Mutating a minibinder against an ANTAR domain-containing protein

The target is an ANTAR domain-containing protein from Phytoactinopolyspora, and the sequence used may be just one domain of it. Every structure and binding effect described here is computed, not measured.

Target: MHHSLSVELAALARELHSDLDVTQTLQAILQHAPTITGCDHASVILGDGQPYEVTSATDRQAERADRFQLEIGEGPSVTAMTARLPVVVADIPGETRWSRWTTEAAQLGLQGAVSLRLGTHRSSLGALSLYSSHTDWVQHDQIDSARLCARLASVAVASTQRISALRRAVDDRTVVGQAQGILQERHGIDTEKAFTVLTAYARRRRIDVSDAAEEIISGRGHADA

Starting design: MSFEDLLKKDGKLTVEDMFEILKENVKNKQQGLIIFMYAYSKSKKQGTDSEEIEEMLEYVLDL

Predicted complex (target, then binder):
């Protein structure tokens, strides 16, 4: 009793007084994933303007399963990077969507997988993949728990993407300028007024200004002067 | 409840204790996520369904 409380308090004190980075947060997510989801193995693939790499894994099985997907360009983790829904493989030995990957994964002893996109609505950061050596692991509750882990991992990674966000803001400024030009011509207003119209539209739609600009450019949005 | 108050507490930390620590001491999202993962894992091990976990999650996401 005293030992358990002292260990817990020491761990929390360490976390509260240290400068934490995203690597430590991802490691914590992976360390707790088995308890939360019932998986046996987990891994994270990340990319940020660089080639995607396996950046964290609980073990060699997870690392190998993901690395092989990157090498051959197919599999549930690679698919998840651009998917809106979890990619579920309830029966790896019987899976036919990615036969080259399933051959390797089965040899690693894997029976089931859930892979989820890590990212924002505008960009993919990578994927979280959870694996089990047990049949019947992939159930509704496990998928829901996996979705929460992916959301938390996405939040953790997004919070450290400040330099990348500044680079994207420069690119977004180009898109905003194009939308302003369209609004200026459409409504006969100056640049400053066009920006006001654009920001009012974004506020009304509850989206950021660059997304609103994309809607204007594409013809899907109509901002009134 | 301060961290010093918790040092004097007997027994194991509850989800409620961890949420109080988070609310009073944590302003950094990474720290909040880690404390949340610990609390959530503990809740799953114990098989407890806790409204406090949902409140804690919402709090951490808003940091």
């Amino acid at each position: 009793m005293h030992h358990s409380l002292s260990v817990e308090l020491a761990a929390l004190a360490r976390e509260l007084h240290s400068d934490l980075d995203v690597t430590q947060t991802l490691q914590a997510i992976l360390q707790h994933a088995p308890t939360i989801t019932g998986c046996d193995h987990a891994s994270v693939i990340l990319g940020d303007g660089q080639p995607y790499e396996v950046t964290s894994a609980t073990d060699r099985q997870a690392e190998r399963a993901d690395r092989f997907q990157l090498e051959i360009g197919e599999g549930p983790s690679v698919t998840a990077m651009t998917a809106r829904l979890p990619v579920v493989v309830a029966d790896i030995p019987g899976e036919t969507r990615w036969s080259r990957w399933t051959t390797e994964a089965a040899q690693l002893g894997l029976q089931g997988a859930v892979s989820l996109r890590l990212g924002t609505h505008r960009s993919s950061l990578g994927a979280l993949s959870l694996y089990s050596s047990h049949t019947d692991w992939v159930q509704h509750d496990q998928i829901d728990s996996a979705r929460l882990c992916a959301r938390l991992a996405s939040v953790a990674v997004a919070s450290t993407q400040r330099i990348s966000a500044l680079r994207r803001a420069v690119d977004d400024r180009t898109v905003v300028g194009q939308a302003q030009g369209i609004l200026q011509e459409r409504h006969g207003i100056d640049t400053e007024k066009a920006f006001t119209v654009l920001t009012a539209y974004a506020r009304r739609r509850r989206i950021d200004v660059s997304d609103a600009a994309e809607e204007i450019i594409s013809g899907r949005g109509h901002a009134d002067a | 409840m301060s961290f010093e108050d918790l040092l004097k507490k007997d027994g194991k930390l509850t989800v409620e204790d961890m949420f109080e620590i988070l609310k009073e001491n944590v302003k950094n999202k990474q720290q909040g996520l880690i404390i949340f993962m610990y609390a959530y894992s503990k809740s799953k091990k114990q098989g407890t369904d806790s409204e406090e976990i949902e409140e804690m999650l919402e709090y951490v996401l808003d940091l």

The 63-residue binder meets the target mainly through its third helix. Along it, Leu33, Ile34, Phe36, Met37 and Tyr40 cover a largely hydrophobic surface that includes target Ile29, Ile36, Leu148 and Leu152. Hydrogen bonds flank this patch: binder Gln30 bonds to target Thr25, Ser159 and the Ala156 backbone, and binder Ser41 to target His32. The binder's first helix lies against target Leu9, Ala13 and Leu16. Each variant is made from the incumbent, the best design so far, and compared with it.

Variant 1. Ser41Asn makes predicted affinity fall sharply. Binder Ser41 rests against target His32 and hydrogen-bonds to it, whereas the asparagine variant cannot be placed on the target reliably. The larger amide may not fit where a short hydroxyl does. The starting design remains the incumbent.

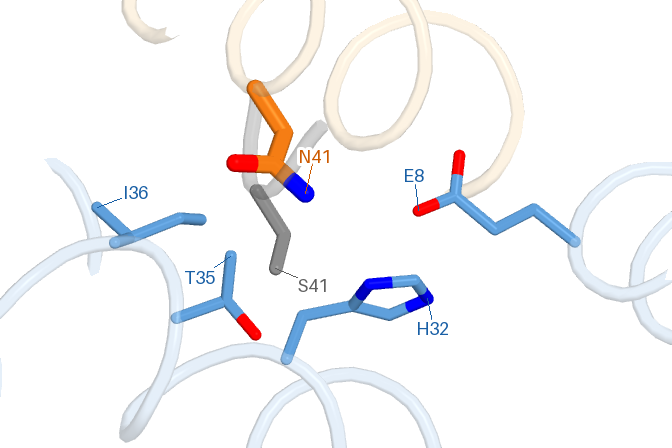
Ser41Asn, with the old side chain in gray, the new one in orange, and target Glu8, His32, Thr35 and Ile36 in blue. In every panel, a dashed line is a polar contact in that particular model; the discussion ignores those that don't recur across predictions.

Variant 2. With Gln31Ala, predicted affinity rises. This third-helix glutamine contacts target Leu16 and Leu20 and bonds to the Leu16 backbone, while alanine only grazes Leu20. Binder Gln30 now reaches target Leu20, although binder Ile34 loses target Glu15 and binder Lys42 loses its salt bridge to target Glu8. Perhaps holding a polar amide against leucines costs more than its hydrogen bond repays. Ala31 is carried forward.

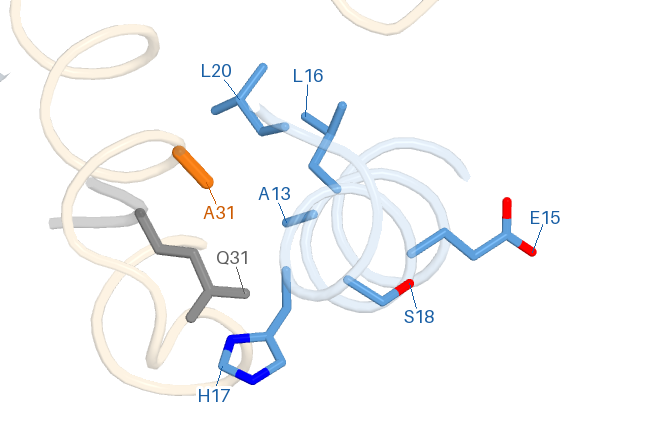
Gln31Ala, shown with target Glu15, Leu16 and Leu20.

Variant 3. Phe3His and Lys29Arg together leave predicted affinity about the same. In the first helix, histidine gives up the phenylalanine's contacts with target Leu9, Leu12 and Leu16. At the start of the third helix, arginine keeps the lysine's contact with target Val155 and adds a hydrogen bond to target Ser159. A loss and a gain may cancel, or both may be minor. Neither mutation is kept.

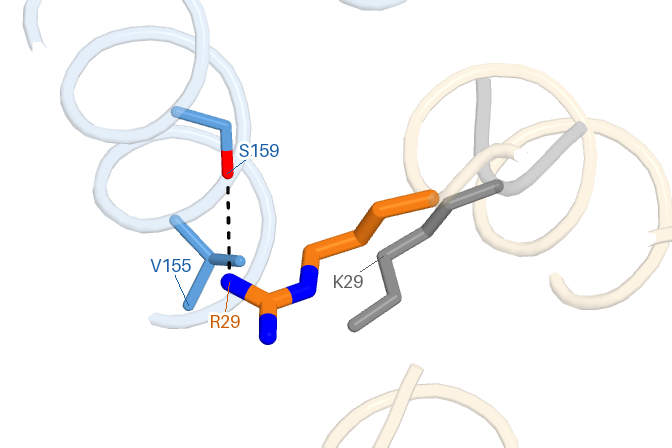
Lys29Arg, shown with target Val155 and Ser159.

Variant 4. Glu4Asn is paired with Gln30Leu, and predicted affinity falls. Binder position 4 loses only faint contacts with target Ala28, Gln31 and His32. Leucine at binder position 30 lies against target Leu20, Thr25 and Ala156, but cannot make the glutamine's hydrogen bonds to Thr25, Ser159 and the Ala156 backbone. Those lost bonds are the likelier cause, though the pair does not isolate them. The incumbent stands.

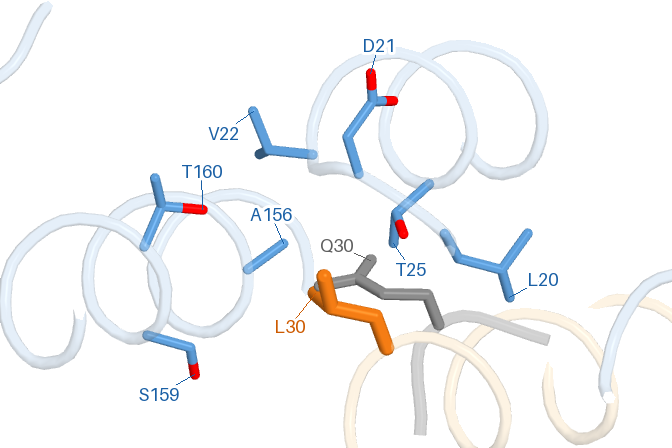
Gln30Leu, shown with target Leu20, Thr25, Ala156 and Ser159.

Variant 5. Combining Ala31Val and Lys44Tyr brings a steep fall in predicted affinity. In the incumbent, Ala31 brushes target Leu20 and Lys44, late in the third helix, leans on target Ile36. The variant yields no trustworthy complex to compare. Either the branched valine or the bulky ring could be responsible, and both are dropped.

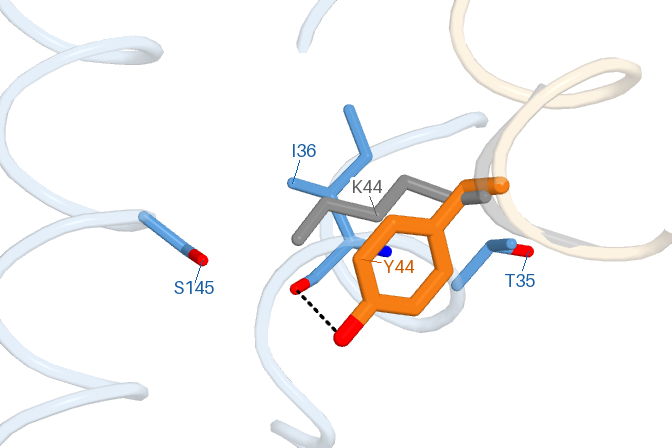
Lys44Tyr, shown with target Thr35, Ile36 and Ser145.

Variant 6. Under Tyr40Ala, predicted affinity falls a long way. The tyrosine spans target Ile36 and Leu148, while alanine scarcely reaches Ile36. New contacts elsewhere, including a backbone hydrogen bond from binder Gly11 to target Ser6, do not compensate. The ring probably matters because it covers hydrophobic surface that a methyl group cannot, and it stays.

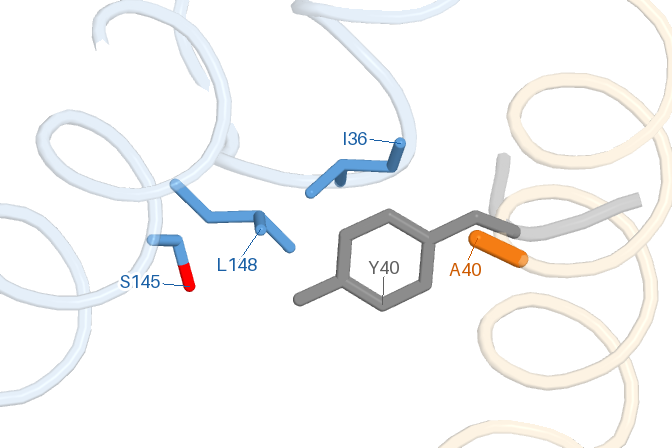
Tyr40Ala, shown with target Ile36, Ser145 and Leu148.

Variant 7. Phe3Trp with Leu57Phe makes predicted affinity fall heavily. Tryptophan keeps target Leu16 but trades Leu9 and Leu12 for Ala13. In the fourth helix, the new phenylalanine keeps target Leu148 and adds Arg151 and Leu152. The contacts do not explain so large a loss, and they warn that touching more residues need not mean a better fit. Both mutations are discarded.

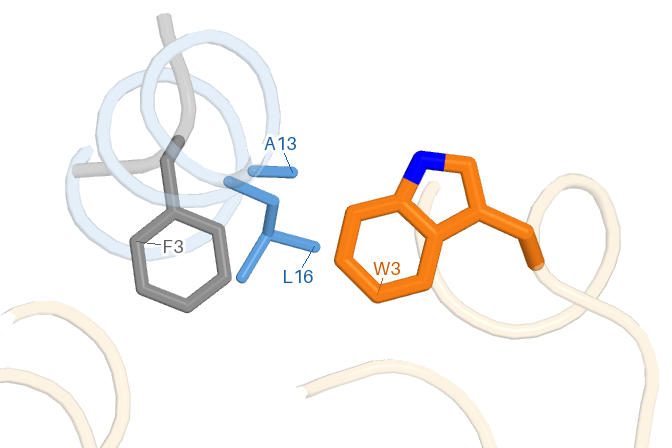
Phe3Trp, with the old binder laid onto the new pose, beside target Ala13 and Leu16.

Variant 8. Leu33Ile gives a rise in predicted affinity. Isoleucine retains the leucine's contacts with target Thr25, Leu152 and Ala156 and adds Ile29 and Val155. Further along the helix, binder Phe36 gains target Leu148 and binder Tyr38 gains target His32. The two side chains are isomers, so the benefit presumably comes from shape, with a branch nearer the backbone fitting this hydrophobic patch better. The incumbent now carries Ala31 and Ile33.

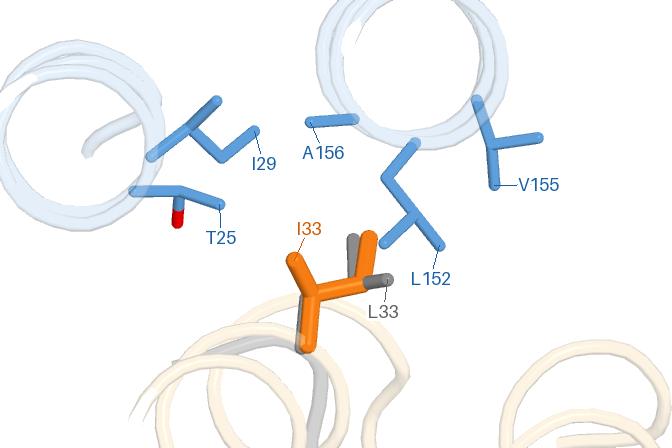
Leu33Ile, shown with target Thr25, Ile29, Leu152, Val155 and Ala156.

Variant 9. After Ile21Met, predicted affinity is essentially unchanged. This second-helix position keeps target Leu9 and loses Ser6, while binder Leu6 and Asp10 gain hydrogen bonds near the target's N-terminus. The site appears to accept either hydrophobic side chain, and the incumbent keeps isoleucine.

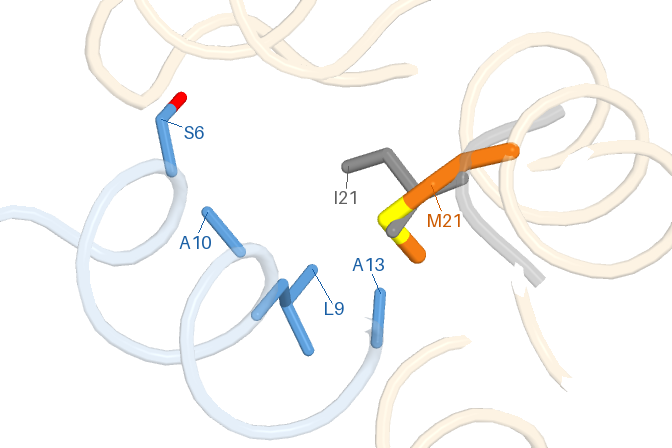
Ile21Met, shown with target Ser6, Leu9, Ala10 and Ala13.

Variant 10. Asn28Ile causes a large fall in predicted affinity. From a binder loop, the asparagine touches target His17 and hydrogen-bonds to the backbone of Leu16 and His17. Isoleucine has no polar group to replace those bonds and makes no lasting contact, which probably accounts for the loss. A new bond from binder Tyr38 to target Glu8 does not offset it, so Asn28 stays.

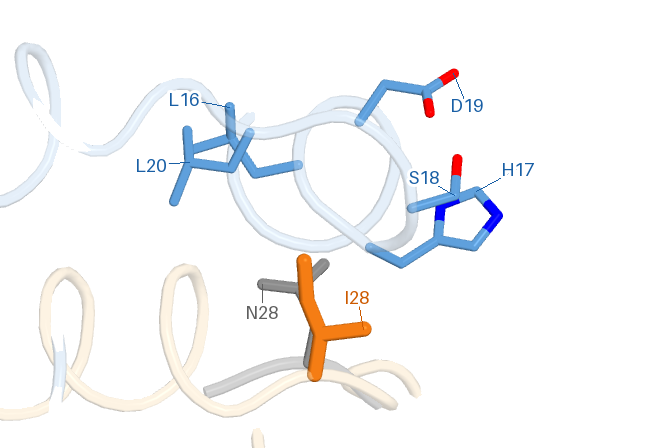
Asn28Ile, shown with target Leu16 through Leu20.

Variant 11. When Leu7Ile accompanies Lys44Tyr, predicted affinity falls steeply. Binder position 7 exchanges its contact with target Leu9 for a glancing one with Ser6. The tyrosine keeps the lysine's contact with target Ile36 and adds Thr35, so the contacts offer little explanation. Lys44Tyr also appears in variant 5, which makes it suspect, but neither pair isolates it. The incumbent is unchanged.

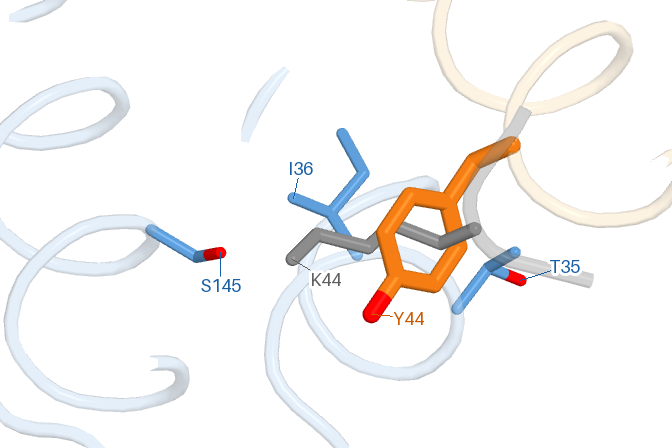
Lys44Tyr, drawn beside target Thr35, Ile36 and Ser145.

Variant 12. With Asn25Met, predicted affinity falls far below the incumbent's. In the incumbent, this second-helix asparagine sits against target Ala10 and hydrogen-bonds to Arg14. The methionine variant has no dependable binding arrangement, plausibly because a longer, nonpolar side chain is a poor partner for that arginine. Asn25 is retained.

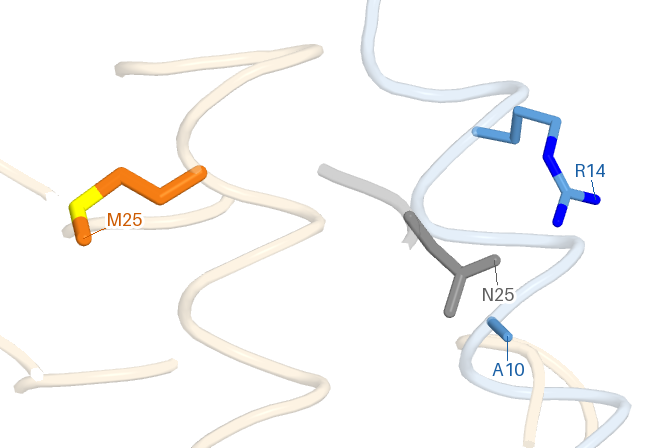
Asn25Met, with the variant laid onto the earlier design's pose, beside target Ala10 and Arg14.

Variant 13. Leu6Ile holds predicted affinity roughly level. The leucine contacts target Leu5, Leu9 and Leu12, whereas isoleucine contacts target Ser6, Leu9 and Ala10 and makes a backbone hydrogen bond with Ser6. The first helix seems to exchange one set of contacts for a comparable one. The mutation is not adopted.

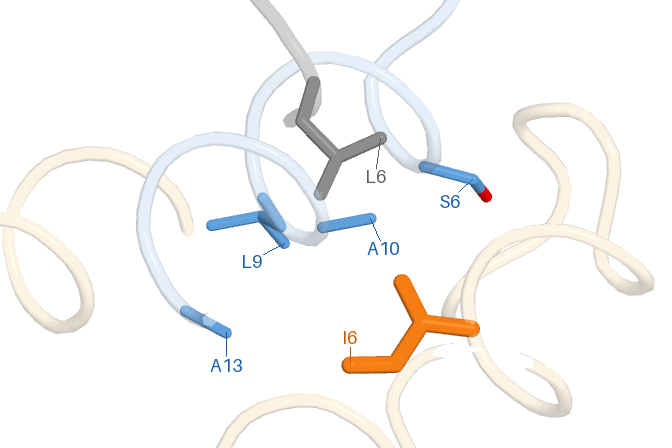
Leu6Ile, with the old binder laid onto the new pose, beside target Ser6, Leu9 and Ala10.

Variant 14. Leu7Arg plus Tyr38Ser makes little difference to predicted affinity. Arginine loses the leucine's hold on target Leu9, and serine replaces the tyrosine's contact with target His32 by a hydrogen bond. Neither original side chain looks essential, although opposing effects could be hidden in the pair. The incumbent remains.

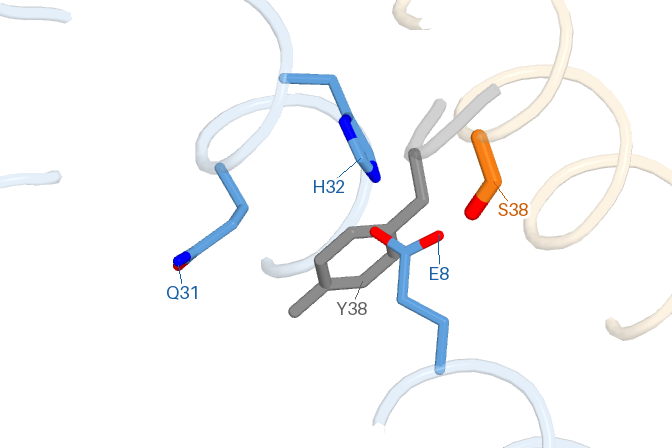
Tyr38Ser, shown with target Glu8, Gln31 and His32.

Variant 15. Lys29His produces a sharp fall in predicted affinity. The lysine lies against target Val155, but with histidine the binder's position becomes uncertain. Since arginine is tolerated in variant 3, this site may prefer a long, flexible, positively charged side chain to a short ring. Lys29 stays.

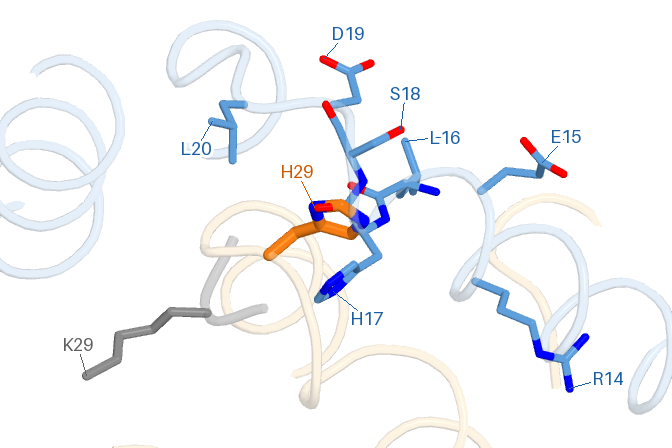
Lys29His, with the variant laid onto the earlier design's pose and target Arg14 through Leu20 drawn.

Variant 16. Phe3Leu and Asp10Ile come together, and predicted affinity rises. Binder position 3 moves from target Leu12, Ala13 and Leu16 to Leu16, Leu20 and Gln24. Binder position 10 leaves target Leu5 and just skims Leu9. Meanwhile binder Met1 gains target Leu12 and binder Ile34 gains target Leu20, though binder Met37 loses target Ile36. The first helix may settle better along this leucine-rich face, but neither mutation can be credited alone. Both join the incumbent.

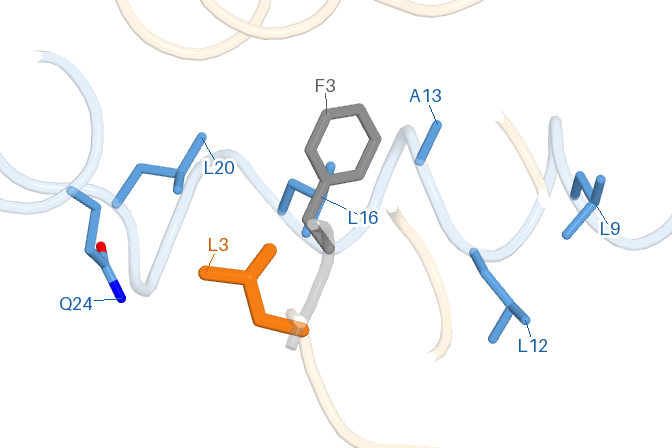
Phe3Leu, shown with target Leu12, Ala13, Leu16, Leu20 and Gln24.

Variant 17. With Asn25Phe and Ser41Ala, predicted affinity falls greatly. The binder shifts on the target, and the phenylalanine meets target Leu152 in place of the asparagine's partners, Ala10 and Arg14. Alanine touches target His32 and Thr35 but lacks the serine's bond to His32. Losing hydrogen bonds at both sites plausibly drives the fall, in line with variants 1 and 12. Neither mutation is kept.

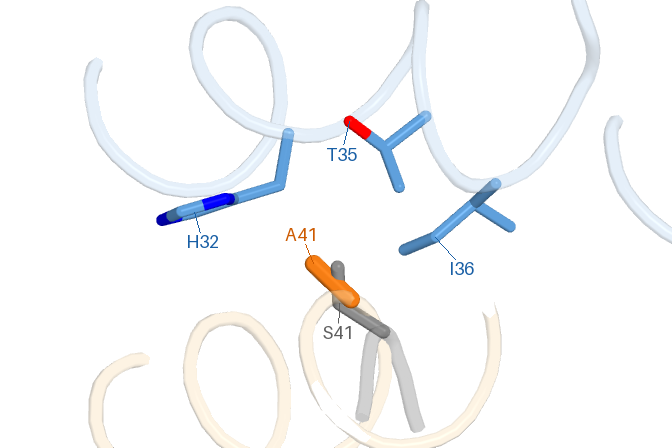
Ser41Ala, shown with target His32, Thr35 and Ile36.

The best design overall is variant 16, carrying Phe3Leu, Asp10Ile, Gln31Ala and Leu33Ile. Its predicted affinity is far above the starting design's, and its interface is modelled with confidence.

Final design: MSLEDLLKKIGKLTVEDMFEILKENVKNKQAGIIIFMYAYSKSKKQGTDSEEIEEMLEYVLDL

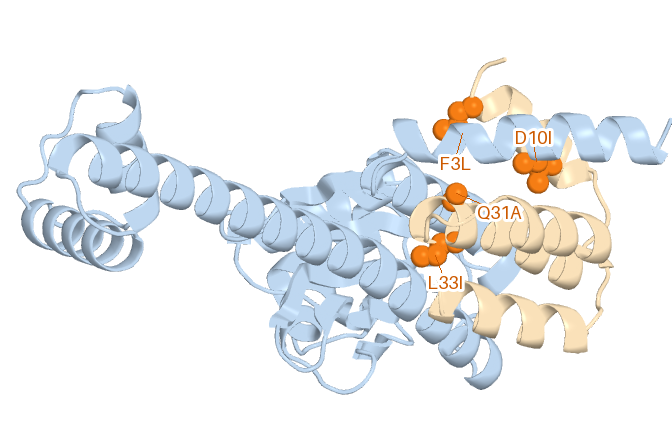
The whole final complex, with the target in pale blue, the binder in pale orange and the side chains that differ from the start as orange spheres.

Against this target, the predictions favor a third helix with a closely fitted hydrophobic face. That means isoleucine at binder position 33, against target Ile29, Leu152 and Ala156, and a large side chain such as tyrosine at 40, across target Ile36 and Leu148. Binder Ile34, Phe36 and Met37 complete the face, though their roles are untested. Alanine is preferred to glutamine at binder position 31, and Leu3 and Ile10 are favored as a pair in the first helix.

Around that core, the predictions favor specific polar partners: binder Asn25 for target Arg14, binder Asn28 beside target His17, binder Ser41 for target His32, and probably binder Gln30 for target Thr25 and Ser159. Binder position 29 suits lysine and perhaps arginine, while positions 6 and 21 tolerate conservative swaps. The predictions argue against making the polar anchors hydrophobic, putting asparagine at 41 or histidine at 29, and truncating Tyr40. Less certainly, because they appear only in pairs, they also disfavor added aromatic bulk at binder positions 3, 44 and 57.